Target, a USP domain-containing protein from Aphidinae (possibly a single domain of it): MHYLNPETRSLEYDTTQAICDATAGNVIDKLFIDFPSLKEITECSSNVCLNKSYMNYNFITFQTDIETNISQLQQYLNDRTSIKEHQKCSNEKCDGIKKTKFLISPMHLFIDVLFWEGEDMISSQRSSEAATLMKLKLCDIPQILTHSTKNYELRGVLCFYKGKGGLRSSVGHYTAYTKRYGRNWELFDDLKKKPIPVKETTTVNCEFLVYTV

Starting minibinder, 67 residues: GSRLVAVLVVDRVLIIFKVIDGRLYLFITAPSDDPDNLNENGEKTRVFELDDEGPKRAREELKRVLN

Predicted structure:
């Protein structure tokens, strides 16, 4: 089922408007199009068919329901990126088997952890603050994710605090927690004059995770 | 006024999105070989207003610093 409105030149494609009315993931989609976090490659096994298809994801989405625990993130990544063998090729004249493999960016992995309930996700009210944010201690978020032989270290957590009435575009604001040099967390918040060191036991309202090699 | 929208760290590149007076800006801080105007970590910050052509220029800078 596809309810996305494919037309609107007006607001969904304007980077300035998207940031004011949208999610961190929407911003990433505009700016990181050349740096996907995940590539999906589906190939037919037949030497005659030569069917290939590609799908790029600028970020991946973790949360599938409200009871999902962040400790499951490594298992989710393993499942999301396992090699999948599928049914026969979609070309009726081909006896090949489709096979999908996955490549994670050599530099980064962006993960959206917003939860959207059914009708809210479909109703095009993404800018209406319908999302639920996980409340997590920074230290409870997996600090390292592994894939193949690479370690992806948690370097950033984007947080959103809803304003009065829960509307993101009204009075809510973003903060960010980063580990840039060394292993200490710093808070970036425009309500503060400069970045503030924080303890890893700090609880935050998570929207988006940034892992880098 | 100014309102922080996002802060990303990718490799050694710090990327900050801010809304300043109703306009969106992107600040990219990255290591630089240019000896002028470096911070204490040997990095330089470039600023892009994300108007009609800003997203294209910002993506070009991201390609440069992430490669």
């Amino acid at each position: 089922m596809h309810y996305l409105n494919p037309e609107t030149r007006s607001l969904e494609y304007d980077t300035t408007q998207a940031i004011c009315d949208a999610t961190a993931g929407n911003v990433i989609d505009k700016l990181f199009i050349d740096f996907p976090s995940l590539k999906e490659i589906t190939e037919c096994s037949s030497n005659v068919c030569l069917n290939k298809s590609y799908m790029n994801y600028n970020f991946i989405t973790f949360q599938t329901d409200i009871e999902t625990n962040i400790s499951q993130l490594q298992q989710y990544l393993n499942d999301r990126t396992s090699i999948k063998e599928h049914q026969k090729c979609s070309n009726e004249k081909c006896d090949g088997i489709k096979k999908t493999k996955f490549l994670i960016s050599p530099m980064h992995l962006f993960i959206d952890v917003l939860f959207w309930e059914g009708e809210d996700m479909i109703s095009s009210q993404r800018s209406s603050e319908a999302a639920t944010l996980m409340k997590l201690k920074l230290c409870d978020i997996p600090q390292i994710l592994t894939h193949s032989t690479k370690n992806y270290e948690l370097r950033g957590v984007l947080c959103f605090y809803k304003g009065k009435g829960g509307l993101r575009s009204s009075v809510g604001h973003y903060t960010a927690y980063t580990k840039r040099y060394g292993r200490n967390w710093e808070l970036f918040d425009d309500l503060k004059k400069k970045p503030i060191p924080v303890k890893e036991t700090t609880t935050v309202n998570c929207e988006f995770l940034v892992y880098t090699v | 006024g100014s309102r922080l929208v996002a802060v990303l760290v990718v490799d050694r590149v710090l990327i900050i999105f801010k809304v300043i007076d109703g306009r969106l800006y992107l600040f990219i801080t990255a290591p630089s070989d240019d000896p002028d105007n470096l911070n204490e970590n040997g990095e330089k910050t470039r600023v892009f207003e994300l108007d009609d052509e800003g997203p294209k220029r910002a993506r070009e800078e991201l390609k440069r610093v992430l490669n």

The binder's first strand runs from target Asp190 across a largely hydrophobic surface that includes target Phe188, Ile28, Phe32 and Phe110. Its other strands and its helix meet target Val27, Leu31 and Phe35.

Structures and effects alike come from comparing computed models, and none is measured. Each step edits the binder's parent sequence, meaning the best design so far, and is judged against it.

## Step 1: Leu4

Editing leucine 4 to tyrosine is predicted to weaken binding. In the first strand, Leu4 rests against target Phe188 and Asp190, with a backbone hydrogen bond to the latter. The variant cannot be placed reliably, which suggests that the larger ring fits poorly. Leucine stays.

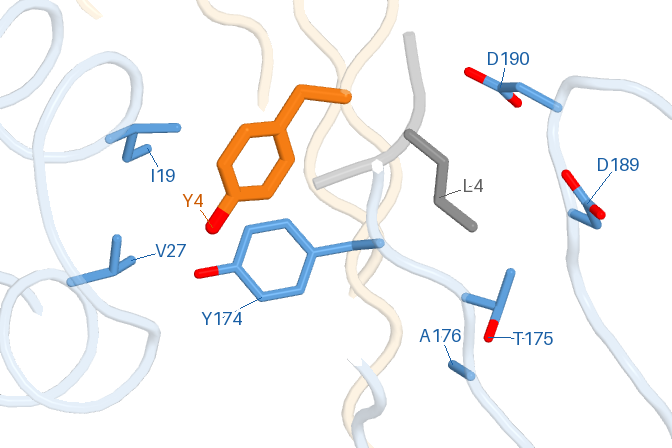
Leucine 4 (gray) to tyrosine (orange), overlaid on the parent pose, with target residues including Tyr174, Thr175 and Asp190 in blue. Throughout, dashed lines are the polar contacts of just the one model drawn; the text counts only contacts that most of the models share.

## Step 2: Pro55

Changing proline 55 to leucine greatly improves the modelled interface. Proline at this helix position has no stable target contact, whereas leucine reaches target Lys30 and Leu31. The binder shifts, and its Lys18 settles against target Asp190. Leucine probably adds nonpolar contact and may also suit the helix better. The edit is carried forward.

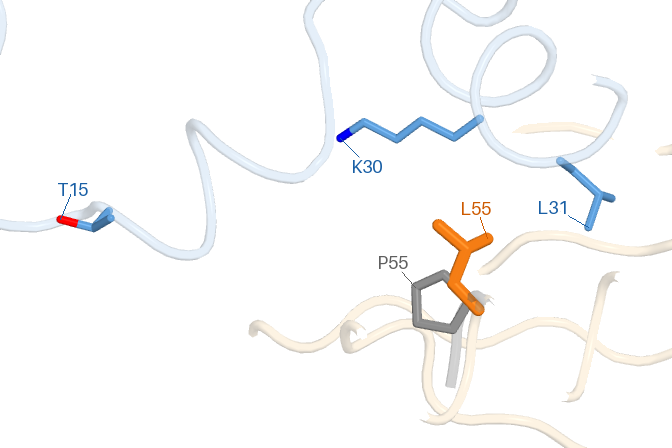
Proline 55 to leucine, with target Thr15, Lys30 and Leu31.

## Step 3: Val5

With valine 5 to isoleucine, predicted binding is essentially unchanged. This first-strand valine only grazes target Ala24, Val27 and Tyr174. Isoleucine meets that tyrosine more fully, apparently to little benefit, and the parent sequence stands.

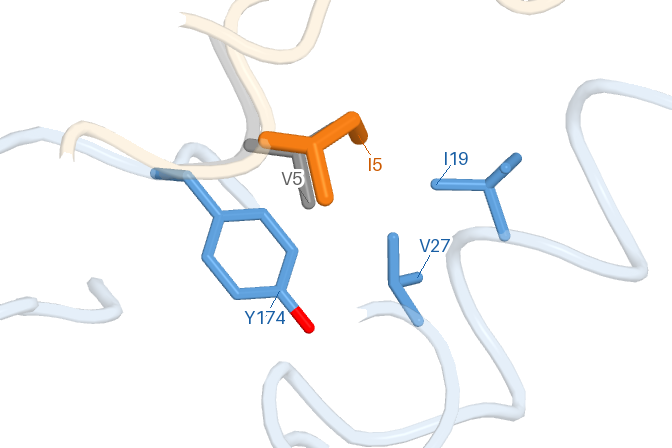
Valine 5 to isoleucine, with target Ile19, Val27 and Tyr174.

## Step 4: Arg12

Editing arginine 12 to asparagine probably reduces predicted binding. The loop arginine lies against target Tyr181 and hydrogen bonds to it. Asparagine hardly reaches that ring, so its shorter length may be the cost. Arginine is retained.

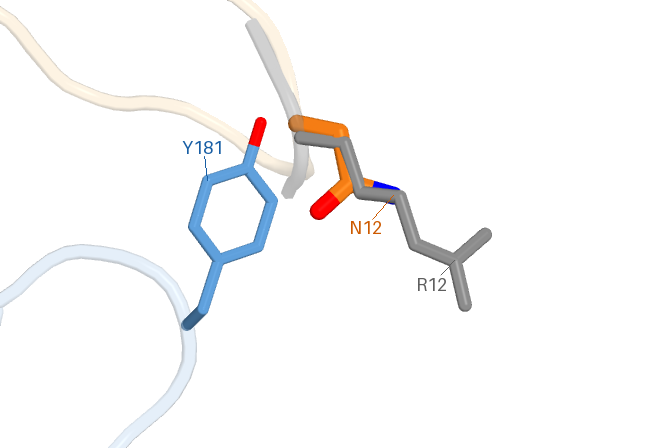
Arginine 12 to asparagine, beside target Tyr181.

## Step 5: Leu4

The edit of leucine 4 to phenylalanine is computed to be strongly unfavorable. The ring contacts target Tyr174 in place of Thr175, Phe188 and Asp190, the backbone hydrogen bond disappears, and the binder moves. Both aromatics tried here fare worse, suggesting a space shaped for a smaller, aliphatic side chain. Leucine remains.

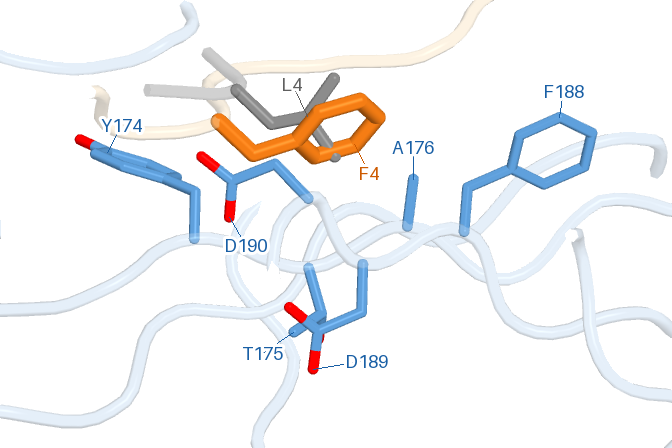
Leucine 4 to phenylalanine, with target Tyr174, Thr175, Phe188 and Asp190.

## Step 6: Leu14

On changing leucine 14 to tryptophan, the modelled interface deteriorates sharply. Either residue at this second-strand position touches target Arg180 and Phe188. However, binder Arg12 loses its packing against target Tyr181, as does binder Ile16 against target Phe188. The bulky indole may displace its neighbors, and the edit is dropped.

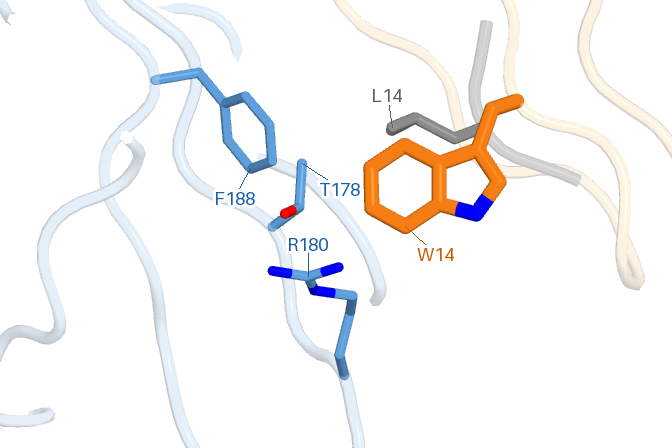
Leucine 14 to tryptophan, with target Thr178, Arg180 and Phe188.

## Step 7: Arg59

Editing arginine 59 to tryptophan is predicted to be harmful. This helix position still touches target Ile33, but its hydrogen bond moves from the backbone of target Lys30 to that of Leu31. Binder Lys63 also stops packing against target Asp34. Flexible arginine may fit this partly polar edge better, and it is kept.

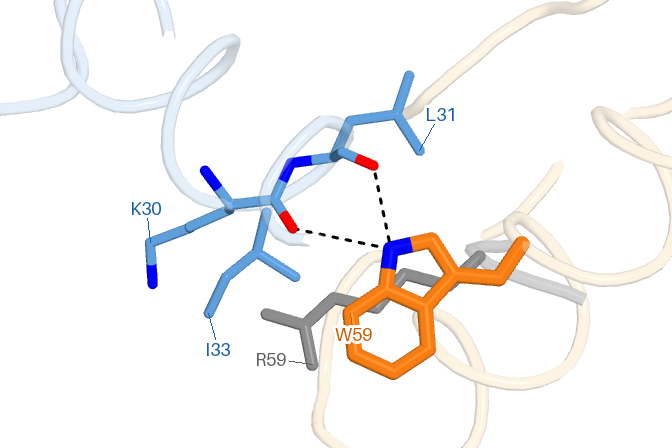
Arginine 59 to tryptophan, with target Lys30, Leu31 and Ile33.

## Step 8: Ser2 and Leu55

Together, serine 2 to tyrosine and leucine 55 to glutamine reduce predicted binding. At the start of the first strand, tyrosine gives up serine's hydrogen bond to target Asp190. In the helix, polar glutamine keeps contact with target Lys30 but loses Leu31. The binder repositions and picks up other contacts. Either edit could be responsible, and neither is kept.

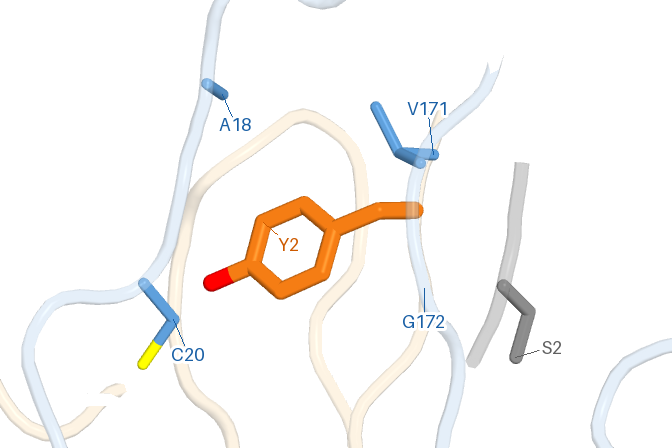
Serine 2 to tyrosine, with the parent overlaid on the new pose near target Ala18, Cys20, Val171 and Gly172.

## Step 9: Asp11

Changing aspartate 11 to glycine is predicted to strengthen binding. The loop aspartate only brushes target Thr212, while glycine forms a backbone hydrogen bond to it. Binder Leu8 and Val10 gain contact with target Phe110 and Met107, respectively, although binder Leu14 and Leu66 lose some packing. Glycine's backbone freedom plausibly lets the loop approach more closely. It joins the parent sequence.

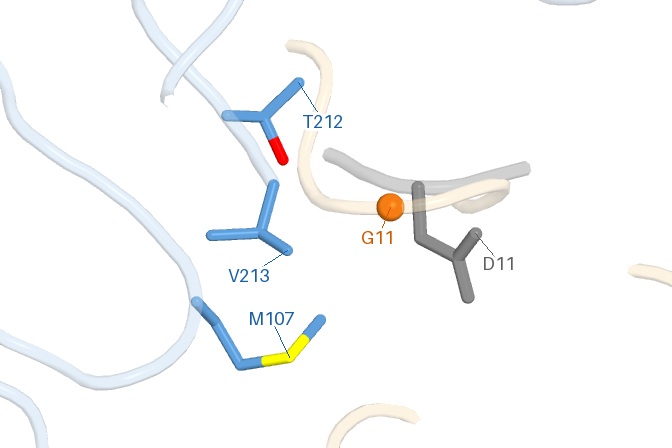
Aspartate 11 to glycine, with target Met107, Thr212 and Val213.

## Step 10: Leu8

With leucine 8 to tryptophan, predicted binding is greatly reduced. This first-strand leucine sits among target Ile28, Phe32 and Phe110. Tryptophan trades target Phe32 for Val27 and Val210 as the binder shifts. Despite gains elsewhere on the strand, binder Val10 loses target Phe32 and Met107, and binder Gly11 loses its hydrogen bond. The ring seems too large, and leucine stays.

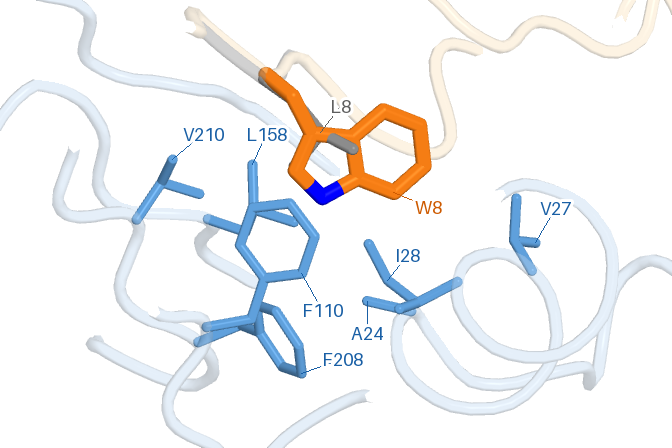
Leucine 8 to tryptophan, with target Val27, Ile28, Phe110 and Val210.

## Step 11: Val5

Editing valine 5 to isoleucine, now alongside binder Gly11, is predicted to be harmless but no real help. Valine here touches target Thr23 and Val27, and isoleucine keeps only the threonine. Backbone hydrogen bonds to target Asp190 appear, as does a salt bridge from binder Glu43 to target Arg180, without net benefit. The edit is set aside.

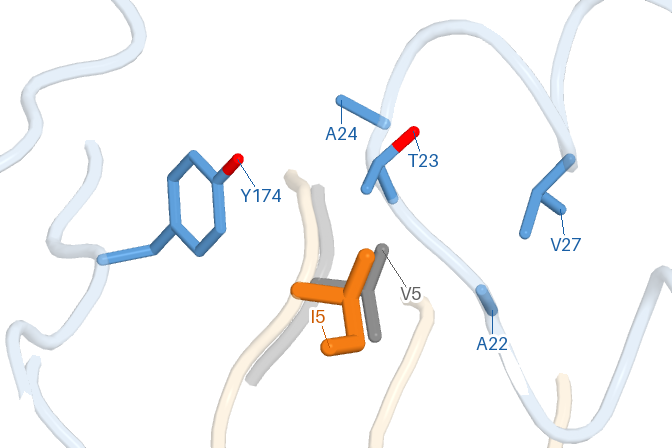
Valine 5 to isoleucine, with target Thr23, Val27 and Tyr174.

## Step 12: Val5 and Leu26

Pairing valine 5 to isoleucine with leucine 26 to alanine is computed to be favorable. Binder Ile5 adds target Ala22 to the contacts with Thr23 and Val27. In the third strand, binder Ala26 lets go of target Leu31, which binder Ile15 now meets. The backbones of binder Arg3 and Leu4 bond to target Asp190.

Isoleucine alone makes little difference in this same parent sequence, so the gain appears to need alanine, either by itself or in combination. The smaller side chain may let the sheet settle. Both edits are carried forward.

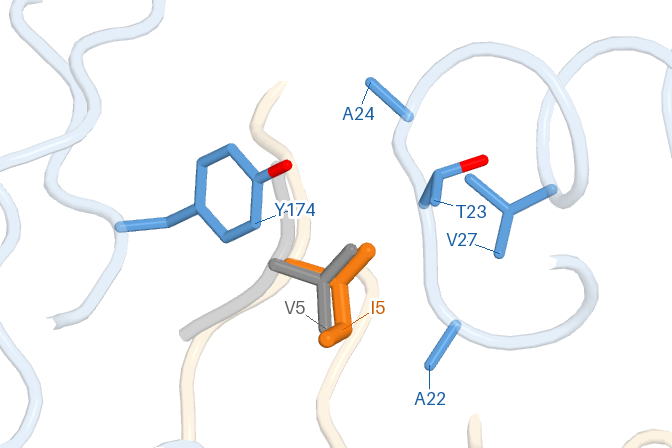
Valine 5 to isoleucine in the paired edit, with target Ala22, Thr23 and Val27.

## Step 13: Arg23

Changing arginine 23 to proline leaves predicted binding about the same. Neither residue at this third-strand position makes a lasting target contact, which may explain the tolerance. The parent sequence is retained.

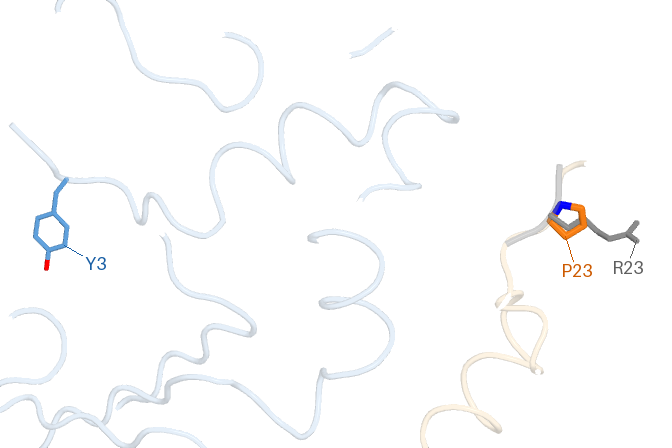
Arginine 23 to proline, with target Tyr3.

## Step 14: Val10

The edit of valine 10 to aspartate is predicted to be very harmful. Valine, at the end of the first strand, nestles among target Phe32, Met107, His108 and Phe110. Aspartate merely skims target Met107 and Thr212. The pose changes, and even binder Ser2 and Arg3 lose their bonds to target Asp190. The cost of burying a charge is a likely cause, and valine stays.

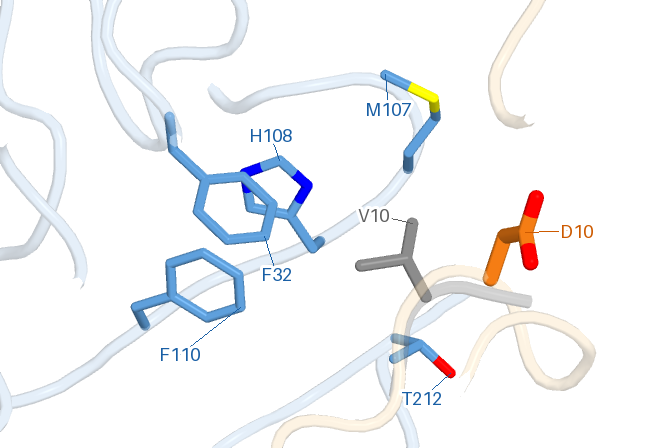
Valine 10 to aspartate, with target Phe32, Met107, His108 and Phe110.

## Step 15: Leu8 and Val10

With leucine 8 to glutamine and valine 10 to isoleucine, the modelled interface deteriorates greatly. Binder Gln8 keeps leucine's partners, binder Ile10 loses target Met107, and binder Ile5 moves from target Ala22 and Thr23 to Tyr174. A polar amide among hydrophobic residues may be costly, but crowding by isoleucine could also contribute. Both edits are dropped.

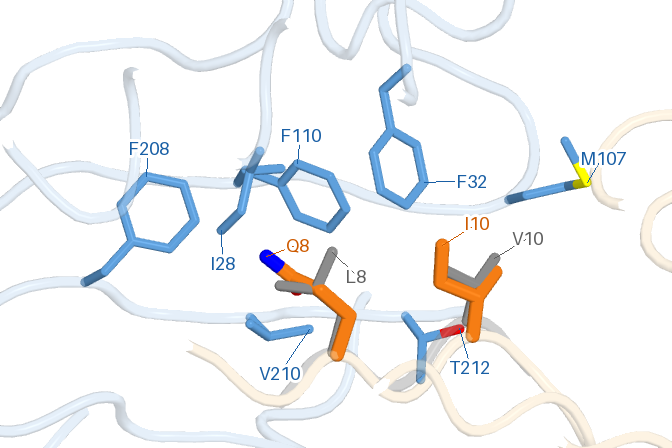
Leucine 8 to glutamine and valine 10 to isoleucine, with target Ile28, Phe32, Met107 and Phe110.

## The resulting design

The best design comes from step 12, and its predicted binding is greatly improved over the start. It carries valine 5 to isoleucine, aspartate 11 to glycine, leucine 26 to alanine and proline 55 to leucine.

Final sequence: GSRLIAVLVVGRVLIIFKVIDGRLYAFITAPSDDPDNLNENGEKTRVFELDDEGLKRAREELKRVLN

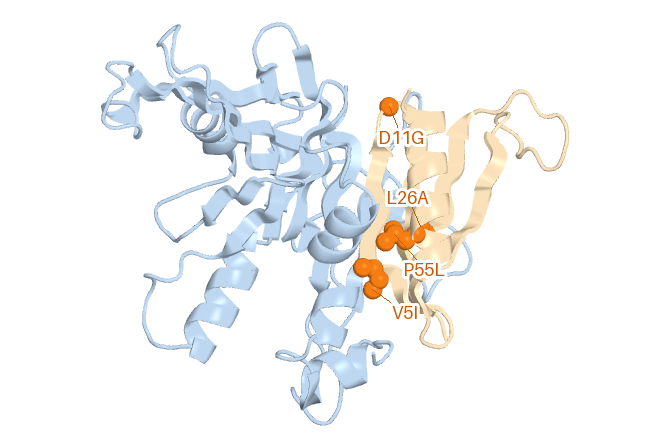
The final complex, with the target pale blue, the binder pale orange and side chains that differ from the start as orange spheres.

The predictions favor a first strand with moderately sized aliphatic side chains: binder Leu4 against target Phe188, and binder Leu8 and Val10 against target Phe32 and Phe110. Polar contacts hold both ends, with binder Ser2, Lys18 and the strand's backbone engaging target Asp190, and a flexible glycine at binder position 11 bonding to target Thr212.

Near target Lys30 and Leu31, the models prefer leucine at binder position 55, arginine at 59, and a small alanine at 26 when paired with isoleucine at 5. By the target's Arg180 loop, they favor leucine at binder position 14 and probably arginine at 12. They disfavor aromatic rings at binder position 4, tryptophan at 8, 14 or 59, a negative charge at 10 and, less certainly, a polar side chain at 8.